# Reviewing changes to a minibinder against an LprI-like protein

The target was the lysozyme inhibitor LprI-like N-terminal domain-containing protein from Moraxellaceae.

Target sequence: MKKLLLGLGLAAVCLTAHADNCDHTRNSLDAIHCSNIIYQKADKELNTVYKQLTKKLSVANKKTLRSGQLRWIKQRDQACTMNSVDMGEVIDSACLLDQTTSRTNWLNDRLRECTTVGCMASKLDD

Starting minibinder sequence: MIIKEISEANYEELRRQFEELEAKNPTVRAISGPFRKDEDGEYQTAIVEDDSGKFYRLEVPLN

The predicted pose of the binder on its target:
């Protein structure tokens, strides 16, 4: 007796709309959820590019890059955390996504330099 | 930095709460989330604002 189970299958299709970008979400809540899913992927990519760049660097330049990356992480977290007496600490994943994507682009530029014209040590302290 | 993985079940509950609020006040918009913490614990959350500037908190405890 397989009566009315077909309707449940259609609900699952809506979940795939959150995978690639957040331009076509149904409402503001779905947009925030979509941004967090994309941020999780962006954070993994950031870490991948950072590791690739580090492998190209001298010991001194690895230390410079690590120091800048730790400072950048602290700055990102401060910029994307809302604090209030009434709400506590609220983390904004859309903000995290924007900041992380921008930093990953910066790291890719440094990596491209290392693999073409040579690493530019003066640019690593940013 | 590591953000906890979003629970889809908890997200569906937040959606239910949001839709209930939107039915009473169609001007509401989610403006922040998905995580919040205070002295009592951690939550999957959405912070919501309406056109009058009133804030609402939708939440599901993570414990």
């Amino acid at each position: 007796m397989k009566k009315l189970l077909l309707g449940l299958g259609l609900a699952a299709v809506c979940l795939t709309a959150h995978a690639d970008n957040c331009d076509h979400t149904r409402n503001s809540l779905d947009a925030i959820h979509c941004s967090n899913i994309i941020y999780q992927k962006a954070d993994k990519e950031l870490n991948t590019v950072y590791k690739q760049l580090t492998k190209k660097l001298s010991v001194a330049n690895k230390k410079t890059l690590r120091s800048g990356q730790l400072r950048w992480i602290k700055q990102r977290d401060q910029a994307c955390t809302m604090n209030s007496v009434d709400m506590g600490e609220v983390i904004d994943s859309a903000c995290l996504l924007d900041q992380t994507t921008s930093r990953t682009n910066w790291l890719n530029d440094r990596l491209r330099e290392c693999t073409t014209v040579g690493c530019m040590a003066s640019k690593l302290d940013d | 930095m590591i953000i906890k993985e979003i629970s889809e079940a908890n997200y569906e509950e937040l959606r239910r709460q949001f839709e209930e609020l939107e039915a009473k006040n169609p001007t509401v918009r989610a403006i922040s989330g998905p995580f919040r913490k205070d002295e009592d614990g951690e939550y999957q959350t959405a912070i919501v604002e309406d056109d009058s500037g009133k804030f609402y908190r939708l939440e599901v405890p993570l414990n």

All structures and binding outcomes described here were computational predictions, not experimental observations.

## Step 1: Glutamate in place of Arg15

Arg15, in the binder's first helix, formed a salt bridge with target Asp30 but lay near the like-charged target Arg26. Glutamate was expected to make no appreciable difference, so the starting design remained the parent sequence, the base for further changes. Glu15 paired with target Arg26 and touched Leu29, while binder Tyr11 lost its hydrogen bond to Asp30. Gains and losses probably cancelled.

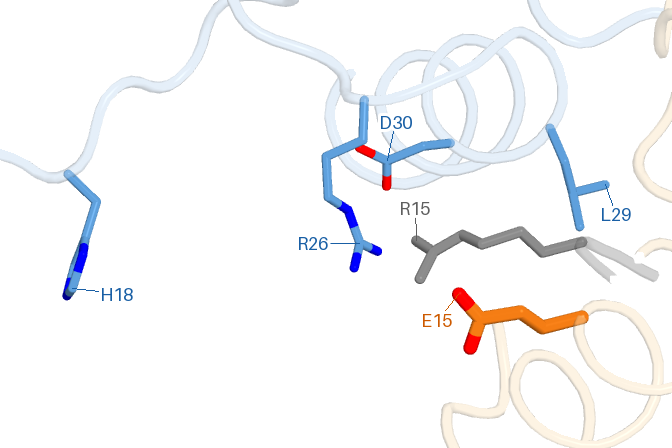
Glutamate (orange) in place of Arg15 (gray), with target Arg26, Leu29 and Asp30 in blue. The close-ups each come from a single predicted structure, whose polar contacts are dashed; the text goes by what most predictions agree on, which may be fewer bonds.

## Step 2: Proline in place of Ala30, leucine in place of Gly33

In the binder's first strand, Ala30 touched target Ser28 and Leu29, with a backbone hydrogen bond to Ser28, and Gly33 bonded backbone to backbone with target Ser93. The pair was expected neither to help nor to hurt, and was dropped. The binder shifted, both new side chains reached target Ile32, and Leu33 met target His33. This packing may only have offset the lost backbone bonds.

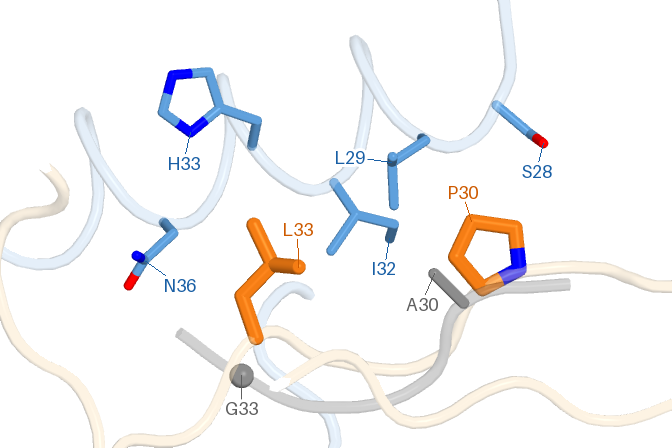
Proline and leucine in place of Ala30 and Gly33, near target Ser28, Ile32 and His33.

## Step 3: Leucine in place of Glu5, threonine in place of Tyr11

Binder loop residue Glu5 only grazed target Gln40, whereas helical Tyr11 lay against target Leu29, Asp30 and His33 and hydrogen-bonded to Asp30. The variant was expected to be a weaker binder and was discarded. It could not be placed reliably on the target. Losing the aromatic ring seemed the likelier cause, though this step did not separate the changes.

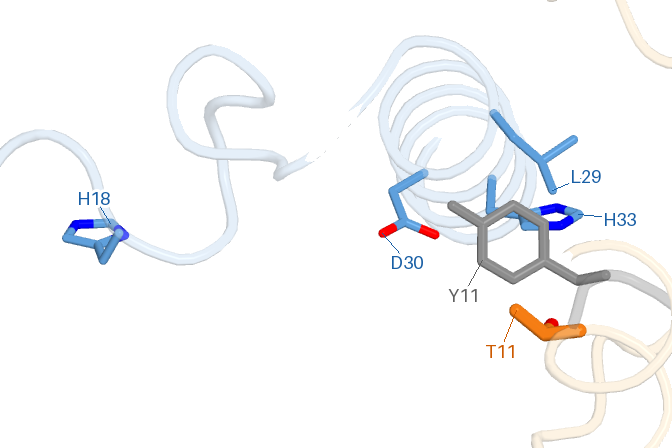
Threonine in place of Tyr11, with target Leu29, Asp30 and His33.

## Step 4: Leucine in place of Pro34

Pro34, in the binder's first strand, rested against target Asn36 and Ser93. Leucine was expected to help, and it entered the parent sequence. It contacted target Asn36 and Tyr39. Binder Ser32 gained a hydrogen bond to the backbone of target Ile91, binder Gly33 switched its bond from target Ser93 to Asn36, and binder Glu5 formed a salt bridge with target Lys44. Removing proline's constraint may have let the strand settle better.

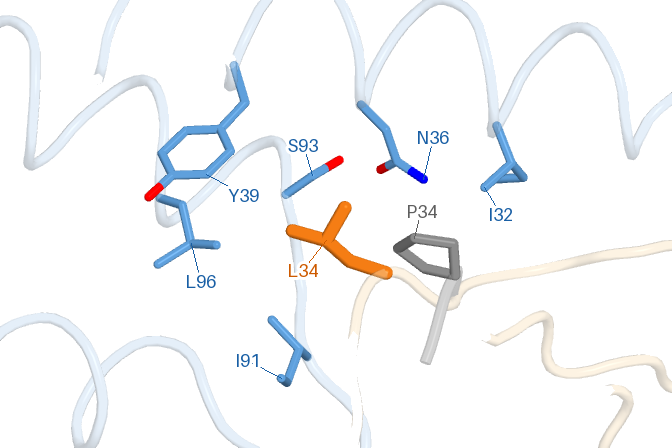
Leucine in place of Pro34, among target Asn36, Tyr39, Ile91 and Ser93.

## Step 5: Glycine in place of Met1

The binder's terminal Met1 touched target Ile73. With glycine, predicted binding was about the same, and the parent sequence stood. Gly1 only brushed target Asp43 and Ile73, while binder Ile47 picked up target Val90. The methionine contact apparently contributed little.

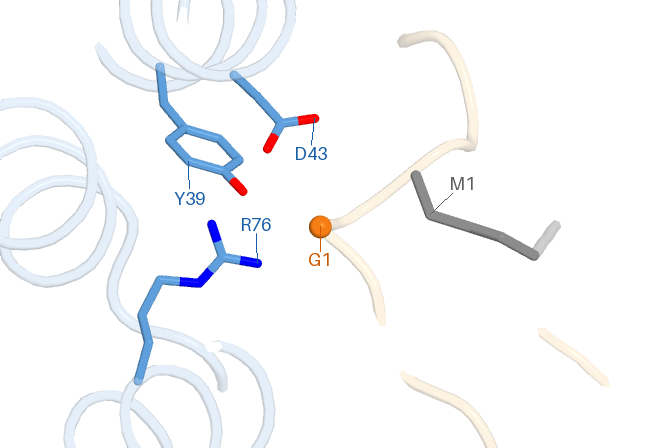
Glycine in place of Met1, near target Tyr39, Asp43 and Arg76.

## Step 6: Tyrosine in place of Ala30

Binder Ala30 still sat against target Ser28 and Leu29, its backbone bonded to Ser28. Tyrosine was expected to hurt badly and was not kept. No dependable bound arrangement emerged. The ring was probably too large for a spot where the binder's backbone came so close to the target.

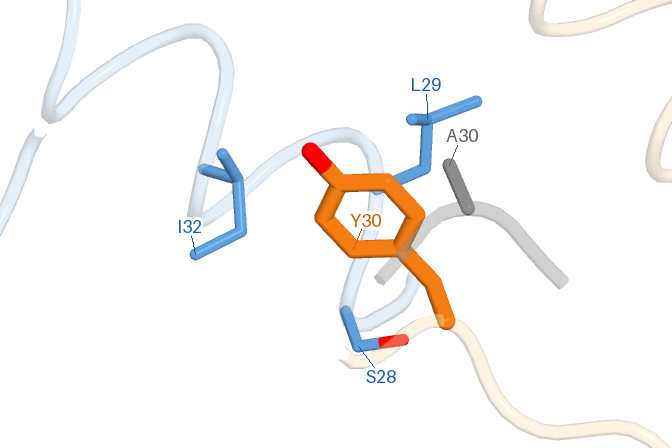
Tyrosine in place of Ala30, beside target Ser28, Leu29 and Ile32.

## Step 7: Lysine in place of Tyr11, valine in place of Phe18, asparagine in place of Ala30

All three original binder residues touched target Leu29, with Tyr11 also hydrogen-bonding to target Asp30 and Ala30 to target Ser28. A far weaker binder was expected, so the parent sequence stayed. The variant's position on the target was uncertain. Disrupted packing around Leu29 was a plausible cause, but no single change could be blamed.

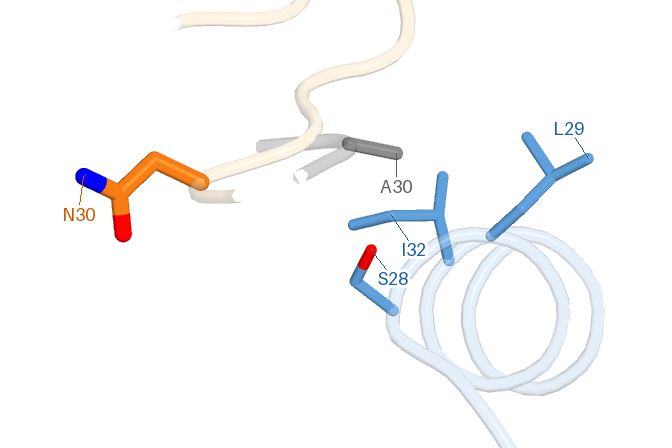
Asparagine in place of Ala30, with target Ser28, Leu29 and Ile32.

## Step 8: Methionine in place of Ile31

Ile31, in the binder's first strand, made only glancing contact with target Ile32 and Met87. Methionine was expected to leave binding much as it was, and was not adopted. It too merely skimmed Ile32, while binder Ile47 gained contact with target Val90. Neither side chain at position 31 seemed to offer much direct packing.

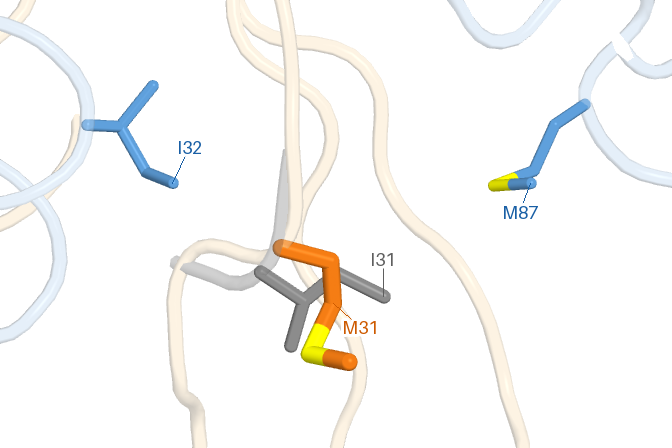
Methionine in place of Ile31, near target Ile32 and Met87.

## Step 9: Phenylalanine in place of Ala30, tyrosine in place of Ser32

Binder Ala30 lay against target Ser28 and Leu29, and binder Ser32 hydrogen-bonded to the backbone of target Ile91. Together the changes were expected to hurt greatly, and both were dropped. The modelled complex was too uncertain to interpret. Crowding at position 30 would match step 6, although replacing the serine could also have contributed.

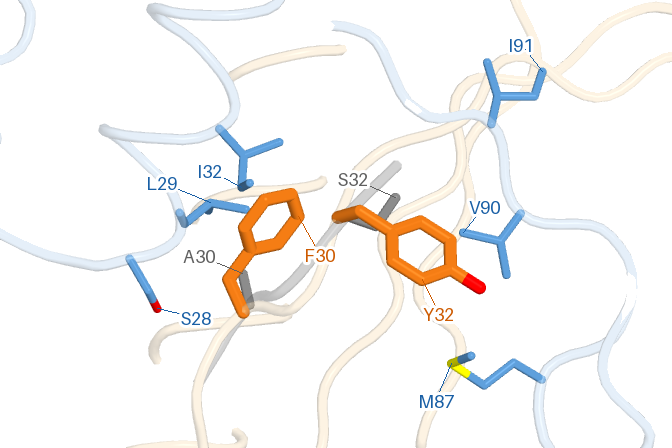
Phenylalanine and tyrosine in place of Ala30 and Ser32, with target Ser28, Leu29, Val90 and Ile91.

## Step 10: Leucine in place of Gly33

Binder Gly33 made a backbone hydrogen bond to target Asn36. The leucine variant was expected to be a stronger binder and became the parent sequence. Leu33 kept that bond and added packing against target His33, a likely source of the gain. The binder shifted, its Ile3 taking over target Asn36 and Gln40 from its Ile6 and also reaching Ile91. In step 2, the same leucine had come with prolines at 30 and 34 and lacked a backbone bond, which might explain the difference.

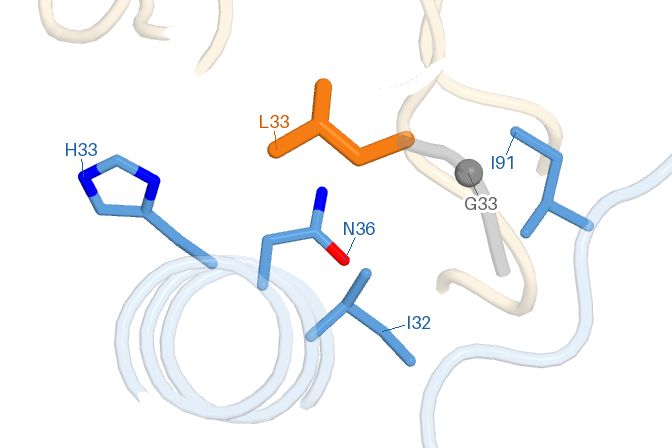
Leucine in place of Gly33, beside target Ile32, His33 and Asn36.

## Step 11: Methionine in place of Ile31, alongside Leu33

Binder Ile31 now lightly touched target Ile32, Met87 and Ile91. This time methionine was expected to hurt, and isoleucine stayed. Met31 remained marginal to the interface, and although binder Tyr11 gained packing against target Asp30, binder Ser32 lost its bond to target Ile91. Isoleucine, which favors strands, may have supported that bond in the shifted arrangement, a role apparently unnecessary in step 8.

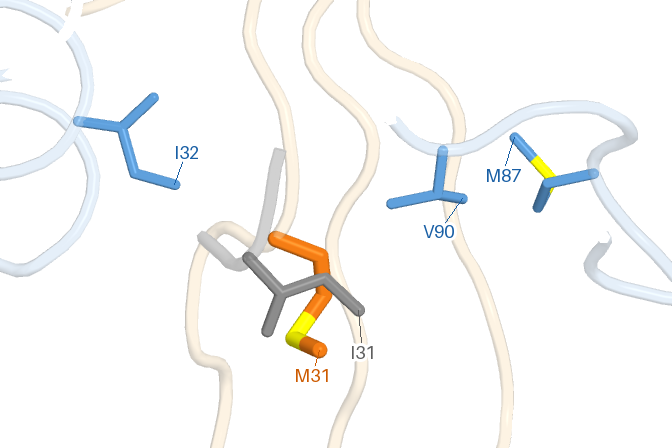
Methionine in place of Ile31, with target Ile32, Met87 and Val90.

## Step 12: Asparagine in place of Met1, serine in place of Ala30, tyrosine in place of Ile47

Binder Met1 touched target Tyr39, Asp77 and Leu96; Ala30 met target Ser28 and Leu29; and Ile47, in the binder's second strand, touched target Met87. Weaker binding was expected, and the set was rejected. Asn1 hydrogen-bonded to target Tyr39 and Asp43, binder Ile2 took over Asp77 and Leu96, and Ser30 and Tyr47 kept their predecessors' partners. These contacts did not explain the decline.

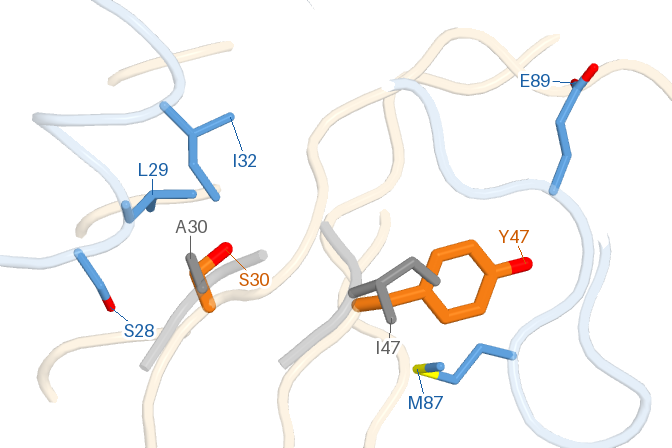
Serine and tyrosine in place of Ala30 and Ile47, near target Ser28, Leu29 and Met87.

## Step 13: Threonine in place of Tyr11, asparagine in place of Leu14, histidine in place of Val28

Binder Tyr11 lay against target Leu29 and His33, hydrogen-bonding to Asp30 and to the backbone of Leu29 and Asp30. The binder's helical Leu14 grazed target Leu29, and its loop residue Val28 grazed target Ser28. The combination was expected to hurt severely and was left behind. No trustworthy complex was obtained. Suspicion fell mainly on losing Tyr11, by far the most engaged of the three.

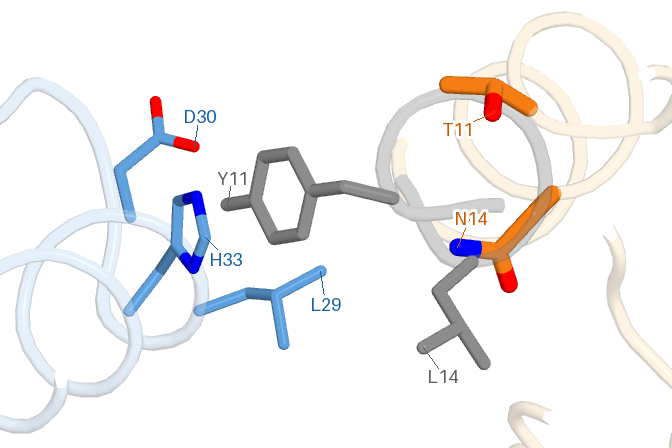
Threonine and asparagine in place of Tyr11 and Leu14, with target Leu29, Asp30 and His33.

## Step 14: Lysine in place of Tyr11

Here binder Tyr11, with its contacts to target Leu29, Asp30 and His33, was replaced alone. The result was expected to be a much weaker binder, so tyrosine stayed. The variant had no reliable placement. Although lysine could in principle pair with Asp30, charge apparently could not substitute for a rigid ring bearing a hydroxyl, consistent with steps 3, 7 and 13.

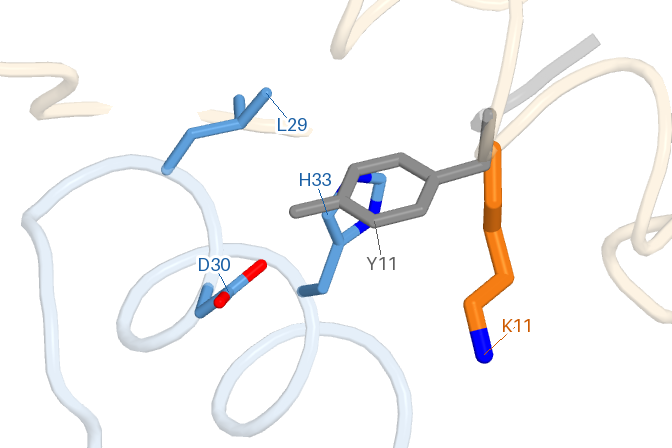
Lysine in place of Tyr11, beside target Leu29, Asp30 and His33.

## Step 15: Arginine in place of Ile2, valine in place of Ala46

Binder loop residue Ile2 contacted target Ile91, while Ala46, in the second strand, scarcely reached target Leu29. These changes were expected to help, and both joined the parent sequence. Arg2 kept the Ile91 contact and added a salt bridge with target Glu89, and Val46 nestled against Leu29, though binder Ile3 lost target Leu96. The charge pair, the fuller packing or both could have been responsible.

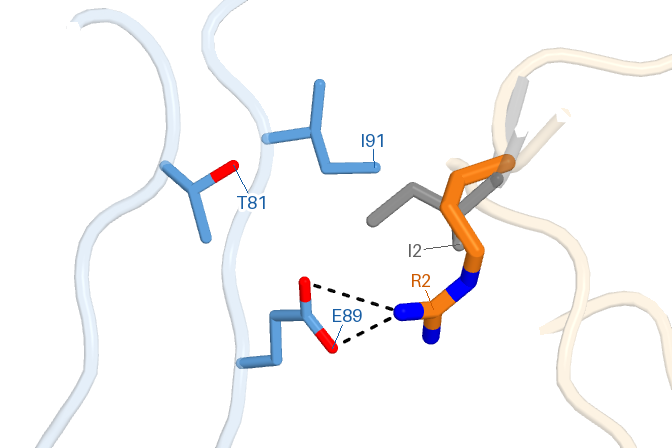
Arginine in place of Ile2, near target Thr81, Glu89 and Ile91.

## Step 16: Phenylalanine in place of Ile3

Ile3, in the binder's opening loop, sat among target Asn36, Tyr39, Gln40 and Ile91. Phenylalanine was expected to weaken binding greatly and was not retained. Yet it kept those partners, added target Ser93 and Leu96, and made a backbone hydrogen bond to Gln40, while binder Ile47 lost target Val90. The contacts did not account for so large a setback.

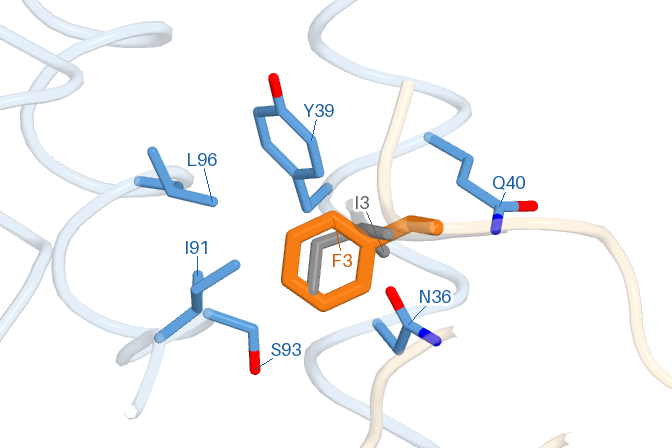
Phenylalanine in place of Ile3, among target Asn36, Tyr39, Gln40 and Ile91.

## Step 17: Valine in place of Ala30, tyrosine in place of Leu34, valine in place of Ile47

On the binder's strands, Ala30 touched target Ser28 and Leu29, Leu34 now touched target Ile91, and Ile47 touched target Val90. A stronger binder was expected, and all three changes were kept. Val30 preserved alanine's contacts and backbone bond while reaching target Ile32. Tyr34 retained Ile91, lay against target Glu89 and hydrogen-bonded to its backbone, and Val47 still met Val90. The added contacts plausibly helped, but no change was tested alone.

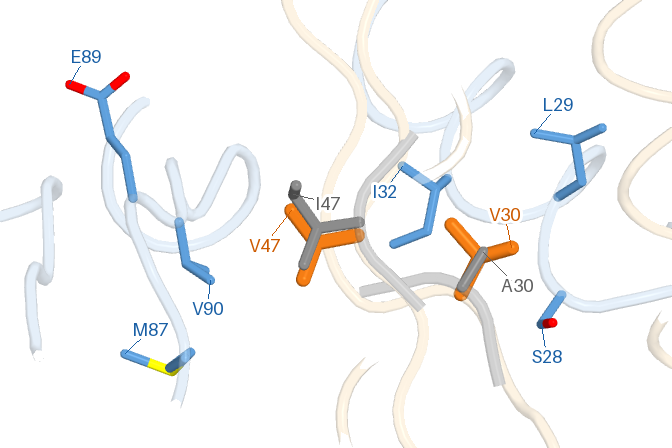
Valines in place of Ala30 and Ile47, with target Ser28, Leu29, Ile32 and Val90.

## The resulting design

The best design came from step 17 and was expected to be a far stronger binder than the start. It carried Arg2, Val30, Leu33, Tyr34, Val46 and Val47.

Final sequence: MRIKEISEANYEELRRQFEELEAKNPTVRVISLYFRKDEDGEYQTVVVEDDSGKFYRLEVPLN

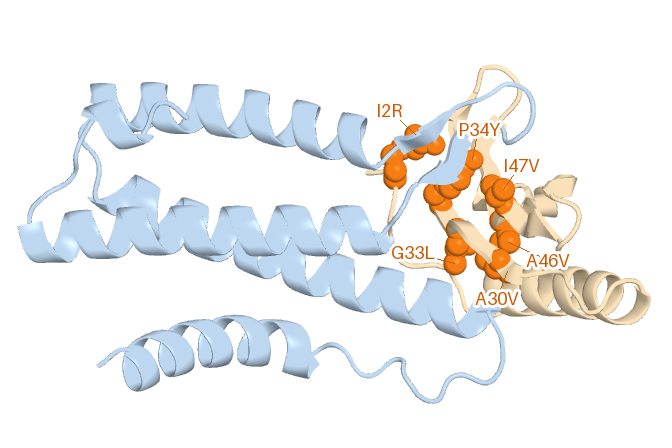
The whole final complex, with the target pale blue, the binder pale orange and side chains differing from the start as orange spheres.

## What the predictions favored for this target

The predictions favored surrounding target Leu29 with hydrophobic groups, here from binder Tyr11, Phe18, Val30 and Val46. Tyr11 had the clearest support: it also engaged target Asp30 and His33, and every variant lacking it fared worse. Binder position 30 suited a compact, nonpolar residue, alanine or valine, that kept the backbone bond to target Ser28.

Along the binder's first strand, the favored design combined packing with backbone hydrogen bonding: Ser32 with target Ile91, Leu33 with target His33 and Asn36, and Tyr34 with target Glu89 and Ile91. Leucine also improved on proline at 34. The opening loop suited isoleucine at 3 and accommodated a positive charge at 2, facing target Glu89, though Arg2, Tyr34 and the new valines were only tested in combinations.

Reversing the charge at binder position 15 or trimming Met1 offered no predicted gain. The changes to avoid were removing Tyr11, putting an aromatic ring at 3 or 30, and using methionine at 31 once Leu33 was present.